# Shaping an antibody Fv against a Shuttleworthia cofactor biosynthesis protein

The target is a dinitrogenase iron-molybdenum cofactor biosynthesis domain-containing protein from Shuttleworthia, or possibly one domain of it. Its site spans strands, neighbouring helices and loops near the N-terminus.

Target sequence: MPDRRIPMGLNYVAVTYDAGKPIPRFEKASYFNIYYVKAGKYSHGQMLSTLDIPADQLVDQLTAMRIKRVIARDFAPKSMALLRKAGIEFYGFSGGTDAAIAAYTRGELSPL

Starting Fv: VH: QVQLVESGPGLVQPSQSLSITCTVSGFSLSSYELHWVRQSPGKGLEWLGVIEPLSDAYYNAAFISRLSITKDNSKSQVFFKMNSLQPNDTAVYYCDRMFTAYTLEDYWGQGTLVTVSA VL: DVLMTQSPLSLPVSLGDQASISCRSSQTLSSPTGVNFFEWYLQKPGQSPKLLIYKASDRFYGVPDRFSGSGSGTDFTLKISRVEAEDLGVYYCFQNKHTPWTFGGGTKLEIK

Modelled complex:
């Protein structure tokens, strides 16, 4: 039987995204790239536009999607407080979206 | 253009196993979860389980002892197998790409009726 | 398992009437930050269920603004401001906070 001890949604990671640039700050992102990550592998799912989501509602959007992990360049203190309250781990990274998710998947990033 | 089609046996004898194939098109099973739900007169709508992009499956505890969900991403097929059917397992069985806020899409198959003879 | 109790079970209306459907859950469906893991579906005769409302109050794409959802915690309401023939069918509430995910028993909206 498959291992059923892992709740649904714990394997999704969001990475901030602006087309063709290093990943942006959490509050300034135009998109989230959504990745499914397990056992050293990842699969890119979909891209979520955040253009119509006010910055103070981004954490609620992640919560609604059952995202428990987010990677951005950095985070404002208010966002960090909301992420902690929502039980979402967050990680800083300087580089592109593919490099960010690869580093995360290899265990090279530590939560902030 | 997203489509989900369930293919099942129609009629099953008591204590036999049920196998249903969900064939999908218009999306990749490596990028989406696929859920199973059934609908019966006695119990209404029941969520049965999910298979995730990298092939982990999670089940409703009431069904865990007799249900197996697997898939083949290259064939765009999800396989539902349930053992030890009884008459109260008579239901319409759906595969569905349930809504998540990040996809903003909700797709259900048309359903397949499975009747377990008395 | 979370019990979802709908009322009424049957709601006869005339076209153009306002309709109101209630759903109560046996456990809170709100996250610590106030996100509601609660949805409304409509099943028309001969069809599979279709999503109407998510996060208790957000209309799904293409759903007319005569549909509105409200509520939080354990108490949720769907209102239809002016019932049209296309609105007839069975309405189900659904929770996706606690595994196993569960549906309400349904409310049939039908012509008097």

Binder residues carry H: or L: for the heavy or light chain, and unprefixed residues are the target's. Numbering is sequential along each chain. All structures and binding outcomes here are computed predictions, not measurements.

At the outset, CDR-H1 and CDR-H2 cover the strands around Tyr12, Tyr36 and Ser43, while CDR-H3 reaches Gln46, Ala64 and Met65. The light chain meets the helical surface around Thr63 and the adjacent Arg66, and both chains cradle Met8. Each trial makes swaps in the incumbent, the best design so far, and is judged against it.

## Trial 1

Here is the call for H:p.Tyr58Leu/L:p.Thr33Ser: predicted binding is down. In CDR-H2, the tyrosine lies against Arg4 and Ile6, whereas leucine only grazes Met8. In CDR-L1, serine keeps Ala86 but loses threonine's contact with Lys85 and its hydrogen bond to Asp60. Either loss could matter, and both swaps are dropped.

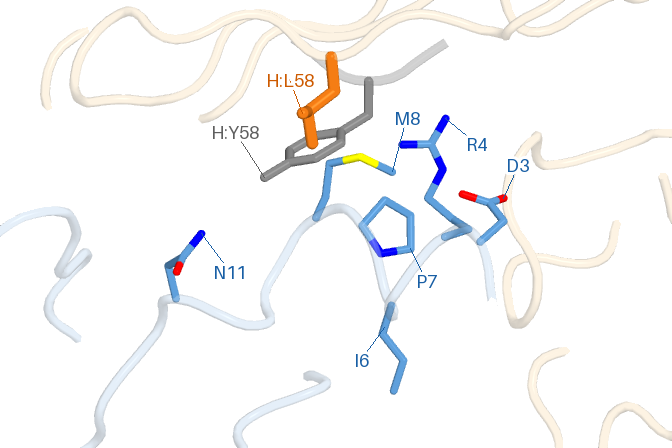
H:p.Tyr58Leu near Arg4, Ile6 and Met8, with the old side chain gray, the new one orange and target residues blue. Here and below, any dashes link polar atoms that lie close in one sampled model; a bond that most other predictions lack is treated as absent in the text.

## Trial 2

With H:p.Ala101Gly/H:p.Tyr102Asn, the binder is predicted to hold the target more tightly. These CDR-H3 swaps surrender alanine's packing against Ala64 and tyrosine's against Gln46 and Met65, while the backbone of H:Asn102 gains a hydrogen bond to Gln46. Light-chain hydrogen bonds to Asp60 and Arg66 also go. A slimmer, more flexible loop may seat well enough to compensate. The pair is carried forward.

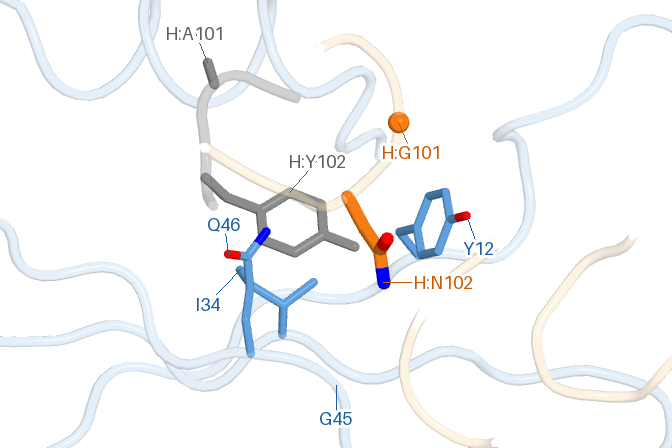
H:p.Ala101Gly/H:p.Tyr102Asn near Tyr12, Ile34 and Gln46, with the old binder overlaid on the new pose.

## Trial 3

In the modelled complex, H:p.Tyr58Thr/L:p.Val35Ala sharply reduces affinity. The incumbent's H:Tyr58 touches Met8 and hydrogen-bonds to Lys38; threonine reaches only Ile6. In CDR-L1, L:Val35 rests on Asp60, Thr63 and Ala64, and alanine makes no lasting contact. Shortening both side chains probably loosens separate parts of the interface at once. The incumbent stays.

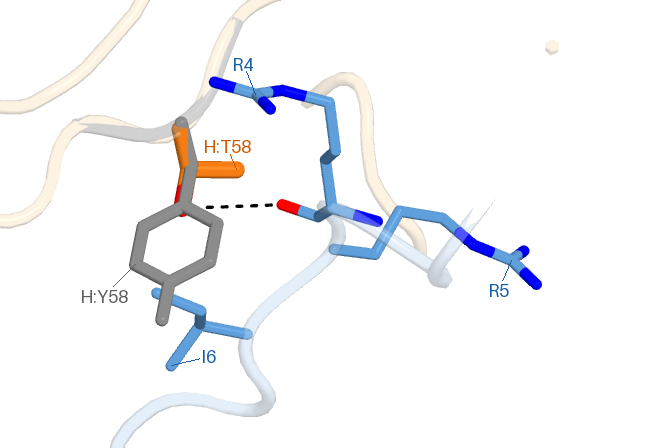
H:p.Tyr58Thr near Arg4, Arg5 and Ile6, with the old binder overlaid on the new pose.

## Trial 4

For H:p.Tyr59Ala/L:p.Phe37Gly, computed affinity decreases relative to the incumbent. Removing the rings costs CDR-H2 a contact with Arg4 and CDR-L1 a contact with Thr63. Glycine may also slacken its loop, though the effects cannot be separated. Neither swap is kept.

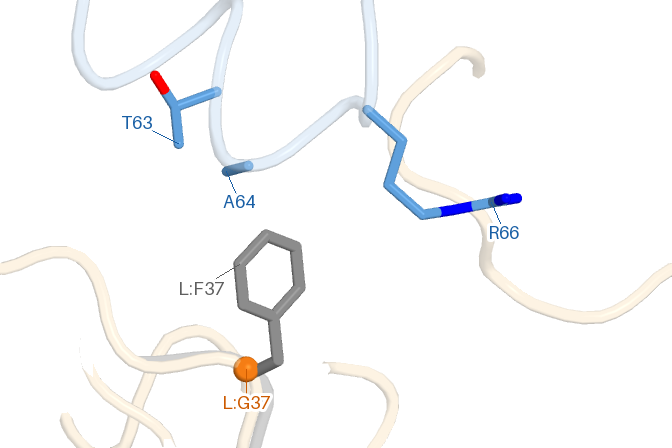
L:p.Phe37Gly beside Thr63, Ala64 and Arg66.

## Trial 5

The call for H:p.Val50Leu/H:p.Gly101Ser is that predicted binding is down. Leucine in CDR-H2 meets Met8 as valine does, and serine brushes Gln61, Ala64 and Met65 where glycine brushes only Met65. The contacts do not explain the decline, although crowding is possible. The incumbent stands.

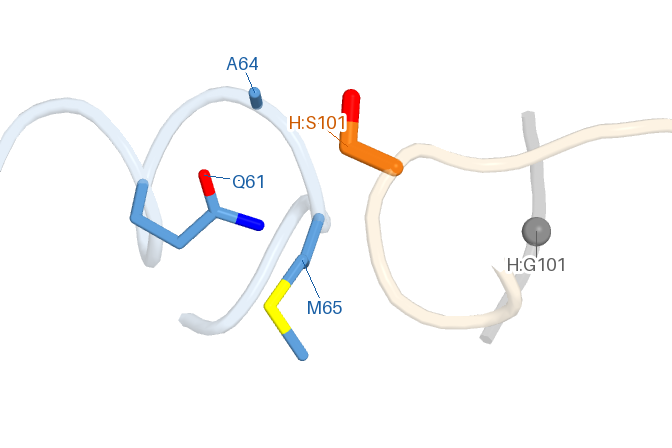
H:p.Gly101Ser near Gln61, Ala64 and Met65, with the old binder overlaid on the new pose.

## Trial 6

With H:p.Thr103Pro/H:p.Leu104Asn, the binder is expected to bind more tightly. Neither original CDR-H3 residue holds the target; proline now skims Leu48 and Gln61, while asparagine stays clear. Nearby, H:Thr100 gains a hydrogen bond to Gln46, though H:Tyr58 leaves Met8. The benefit may be indirect, perhaps from a restrained backbone or a more polar loop surface. Both swaps join the incumbent.

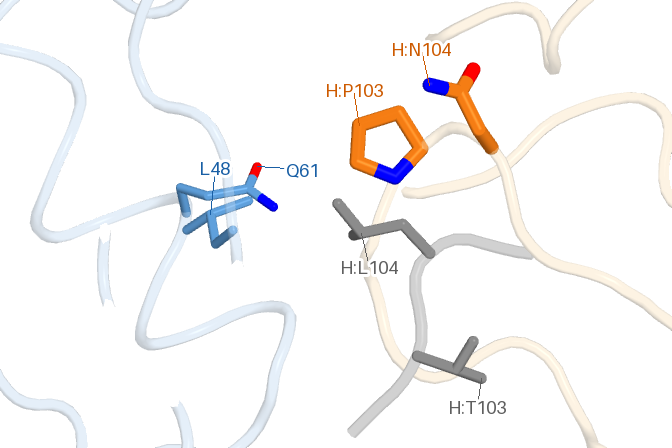
H:p.Thr103Pro/H:p.Leu104Asn near Leu48 and Gln61, with the old binder overlaid on the new pose.

## Trial 7

For the bound Fv, H:p.Thr100Ser/L:p.Ser30Leu is predicted to reduce affinity. Serine retains the hydroxyl and the hydrogen bond to Gln46, and the CDR-L1 position has no stable target contact before or after. The contacts leave this result unexplained, and the pair is discarded.

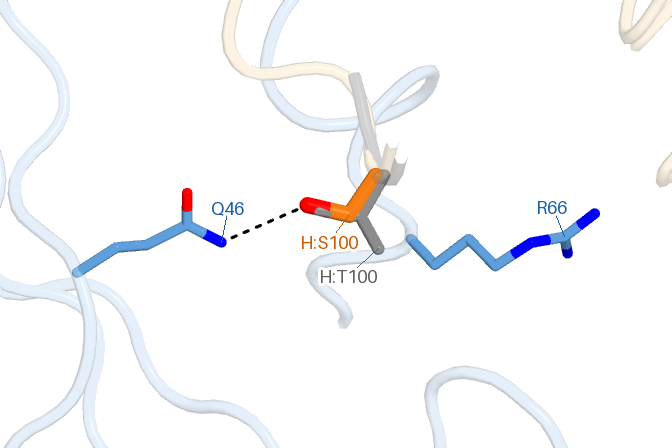
H:p.Thr100Ser with Gln46 and Arg66.

## Trial 8

For H:p.Glu52Asp/H:p.Gly101Pro/L:p.Thr33Ser, modelled affinity falls below the incumbent's. Aspartate in CDR-H2 keeps Tyr36 and adds a salt bridge to Lys38. Proline nestles against Tyr12, Ile34, Gln46 and Met65, but glycine's backbone hydrogen bond to Gln61 disappears. L:Ser33 loses the firm contact with Lys85 and Ala86.

Further off, H:Ser30 releases Ser43, H:Ser31 leaves Gly45 and H:Trp47 leaves Met8. The local gains seem to come at the expense of the wider fit, and the incumbent remains.

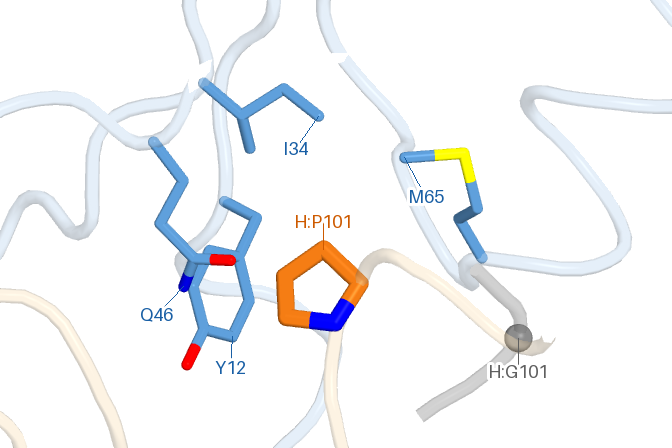
H:p.Gly101Pro among Tyr12, Ile34, Gln46 and Met65, with the old binder overlaid on the new pose.

## Trial 9

Here is the call for H:p.Tyr59Arg/L:p.Phe37Tyr: predicted binding is flat. H:Tyr59 has no persistent contact in this incumbent, and arginine finds none. L:Tyr37 preserves the ring's packing against Thr63, Ala64 and Arg66 and adds a hydrogen bond to the Thr63 backbone. That bond may merely repay the cost of taking a hydroxyl out of water. Neither swap is adopted.

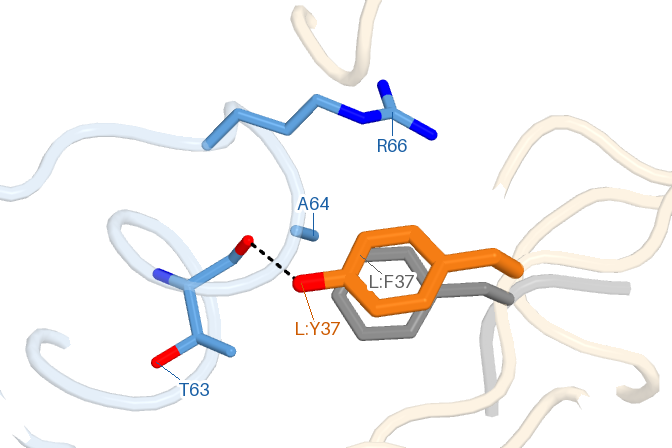
L:p.Phe37Tyr beside Thr63, Ala64 and Arg66.

## Trial 10

With H:p.Thr100Asn/L:p.Thr33Ser, the binder is predicted to bind about as tightly. Asparagine trades the Gln46 hydrogen bond for glancing contacts with Gln46, Ala64 and Met65. Serine, lacking threonine's methyl, keeps Ala86 but loses Lys85. Neither lost interaction looks essential here, and the incumbent is unchanged.

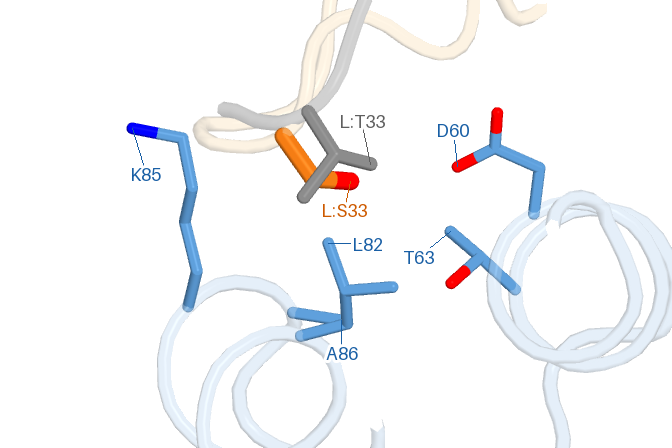
L:p.Thr33Ser near Asp60, Thr63, Lys85 and Ala86.

## Trial 11

In the modelled complex, H:p.Thr100Ser/L:p.Thr99Ala is affinity-neutral. Serine again keeps the bond to Gln46. In CDR-L3, alanine exchanges a hydrogen bond to the Arg5 backbone for nonpolar contact with Ile6, while H:Tyr58 picks up Pro7. These changes plausibly cancel, and the pair is left behind.

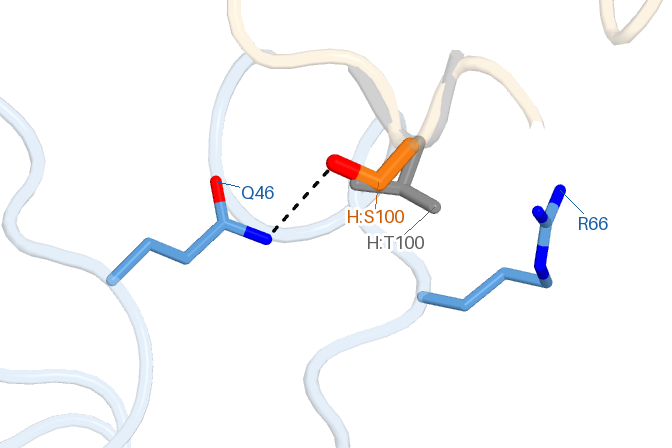
H:p.Thr100Ser beside Gln46 and Arg66.

## Trial 12

For H:p.Gly101Lys/H:p.Glu105Thr, predicted affinity decreases relative to the incumbent. Lysine lies against Met65 but gives up the backbone bond to Gln61, and threonine loses glutamate's faint contact with Gln46. H:Thr100 also loses its Gln46 bond, although H:Tyr58 gains Pro7. Disrupted hydrogen bonding along CDR-H3 is a plausible cause. Neither swap survives.

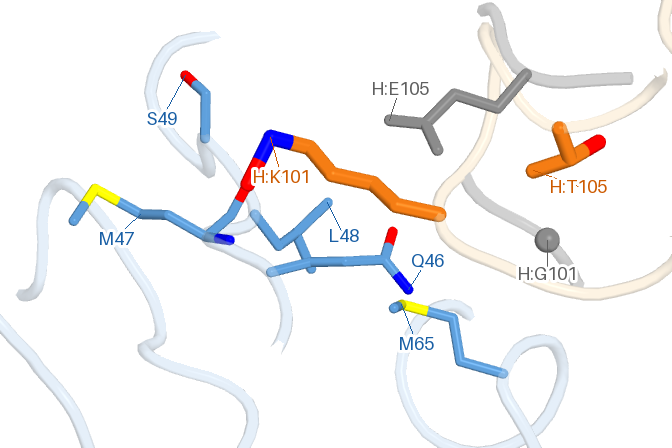
H:p.Gly101Lys/H:p.Glu105Thr near Gln46, Leu48 and Met65, with the old binder overlaid on the new pose.

## Trial 13

The call for H:p.Leu54Val/H:p.Tyr58Ile is that computed binding is down. In CDR-H2, valine keeps Tyr36 but contacts Lys38 instead of Lys41. Isoleucine meets Ile6 and cannot reproduce tyrosine's hydrogen bond to Lys38. New CDR-H3 packing against Met65 and Leu48 apparently fails to compensate, so the incumbent holds.

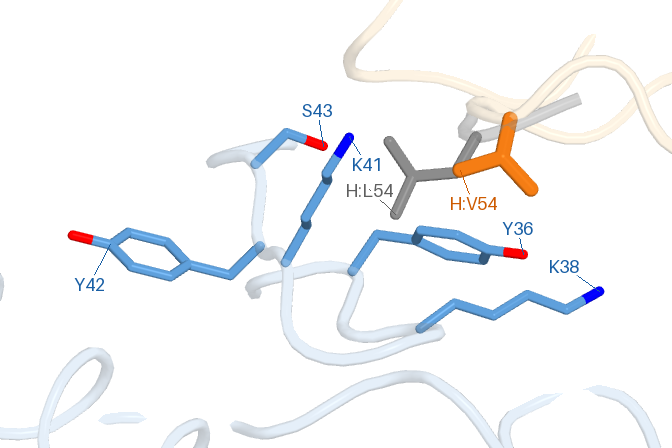
H:p.Leu54Val among Tyr36, Lys38, Lys41 and Ser43.

## Trial 14

With H:p.Ser30Leu/H:p.Thr100Ser/L:p.Phe60Ala, the binder is predicted to bind more tightly. In CDR-H1, H:Leu30 keeps the backbone bond to Ser43, and the CDR-L2 position makes no stable contact either way. This time H:Ser100 bonds to the Ala64 backbone instead of Gln46.

Around them, H:Phe99 takes over packing against Tyr12 from H:Glu33, H:Tyr58 trades Lys38 for Met8, the L:Lys97 backbone bonds to Arg66, and L:Thr33 leaves Ala86. This resettling may explain the gain, but H:Ser100 cannot take sole credit, having also appeared in weaker and neutral variants. All three swaps go forward.

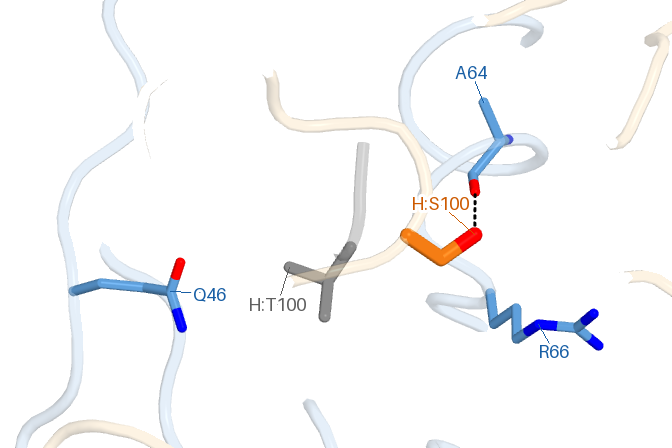
H:p.Thr100Ser with Gln46, Ala64 and Arg66.

## Trial 15

For the bound Fv, H:p.Pro53Lys/L:p.Phe37Leu is computed to reduce affinity. Lysine in CDR-H2 keeps Tyr36, adds Ser43 and bonds to the Ile34 backbone, while H:Glu52 shifts its hydrogen bond from Tyr36 to Tyr12. L:Leu37 retains Ala64 but loses Thr63 and Arg66. Losing the broad aromatic face may outweigh the heavy-chain gains. Both swaps are dropped.

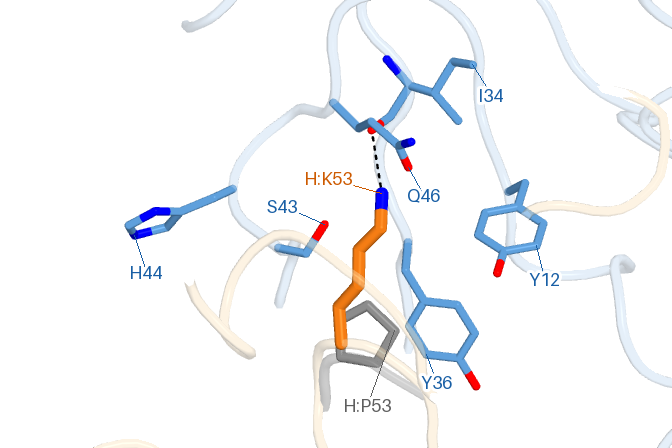
H:p.Pro53Lys near Tyr12, Ile34, Tyr36 and Ser43.

## Trial 16

For H:p.Ser31Gly/H:p.Glu105Asp, predicted affinity roughly matches the incumbent's. Glycine loses serine's hydrogen bond to the His44 backbone and only skims the strand. Aspartate, like glutamate, hardly reaches Gln46. Neighbours may compensate, since H:Tyr32 bonds to the Gly45 backbone and H:Glu33 settles back against Tyr12. The incumbent stays.

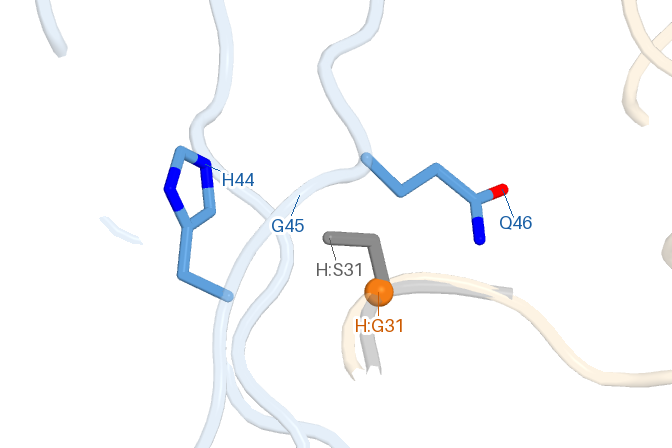
H:p.Ser31Gly beside His44, Gly45 and Gln46.

## Trial 17

Here is the call for H:p.Leu30Phe/H:p.Pro53Leu: predicted binding is up. H:Phe30 preserves the backbone bond to Ser43. H:Leu53 extends proline's Tyr36 contact to Tyr12 and Ser43, while H:Asp56 gains Tyr36 and L:Thr33 regains Ala86. Fuller nonpolar coverage of the target's tyrosines is a likely explanation, though neither swap is tested alone. Both are kept.

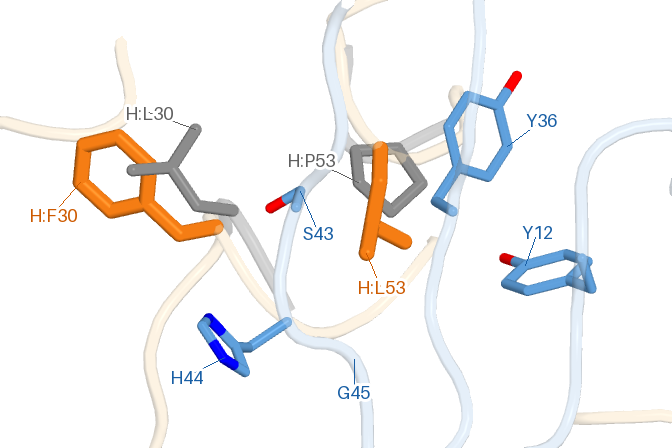
H:p.Leu30Phe/H:p.Pro53Leu near Tyr12, Tyr36 and Ser43.

## The resulting design

The design from trial 17 is the best overall, with a confidently modelled interface and far better predicted binding than the start. It carries H:p.Ser30Phe/H:p.Pro53Leu/H:p.Thr100Ser/H:p.Ala101Gly/H:p.Tyr102Asn/H:p.Thr103Pro/H:p.Leu104Asn/L:p.Phe60Ala.

Final Fv: VH: QVQLVESGPGLVQPSQSLSITCTVSGFSLFSYELHWVRQSPGKGLEWLGVIELLSDAYYNAAFISRLSITKDNSKSQVFFKMNSLQPNDTAVYYCDRMFSGNPNEDYWGQGTLVTVSA VL: DVLMTQSPLSLPVSLGDQASISCRSSQTLSSPTGVNFFEWYLQKPGQSPKLLIYKASDRAYGVPDRFSGSGSGTDFTLKISRVEAEDLGVYYCFQNKHTPWTFGGGTKLEIK

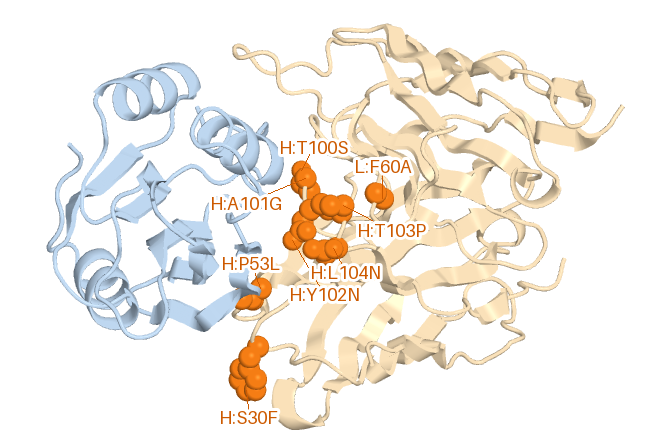
The final complex, with the target pale blue, the binder pale orange and side chains that differ from the start as orange spheres.

## What this target wants

Because swaps always come in groups, preferences at single positions are inferences. On the strands, the predictions favor nonpolar cover around Tyr36 from H:Leu53 and H:Leu54, bordered by acidic partners: H:Glu33 for Tyr12, H:Glu52 for Tyr36 and H:Asp56 for Lys38. H:Phe30 holds Ser43 through its backbone, which may explain why varied side chains fit there. Met8 sits in a hydrophobic cradle of H:Trp47, H:Val50, H:Tyr58 and L:Trp101.

In CDR-H3, they favor compact residues beside the aromatic H:Phe99. H:Ser100, H:Gly101 and H:Asn102 hydrogen-bond to Ala64, Gln61 and Gln46 respectively, and H:Pro103 and H:Asn104 may shape the loop. Against Thr63 and Ala64, they favor the branched L:Val35 and an aromatic ring, either L:Phe37 or tyrosine.

The predictions argue against enlarging H:Gly101, trimming L:Val35, or removing the ring from H:Tyr58 or L:Phe37, since every variant doing so fares worse. They also discourage chasing extra local contacts when established ones elsewhere come loose.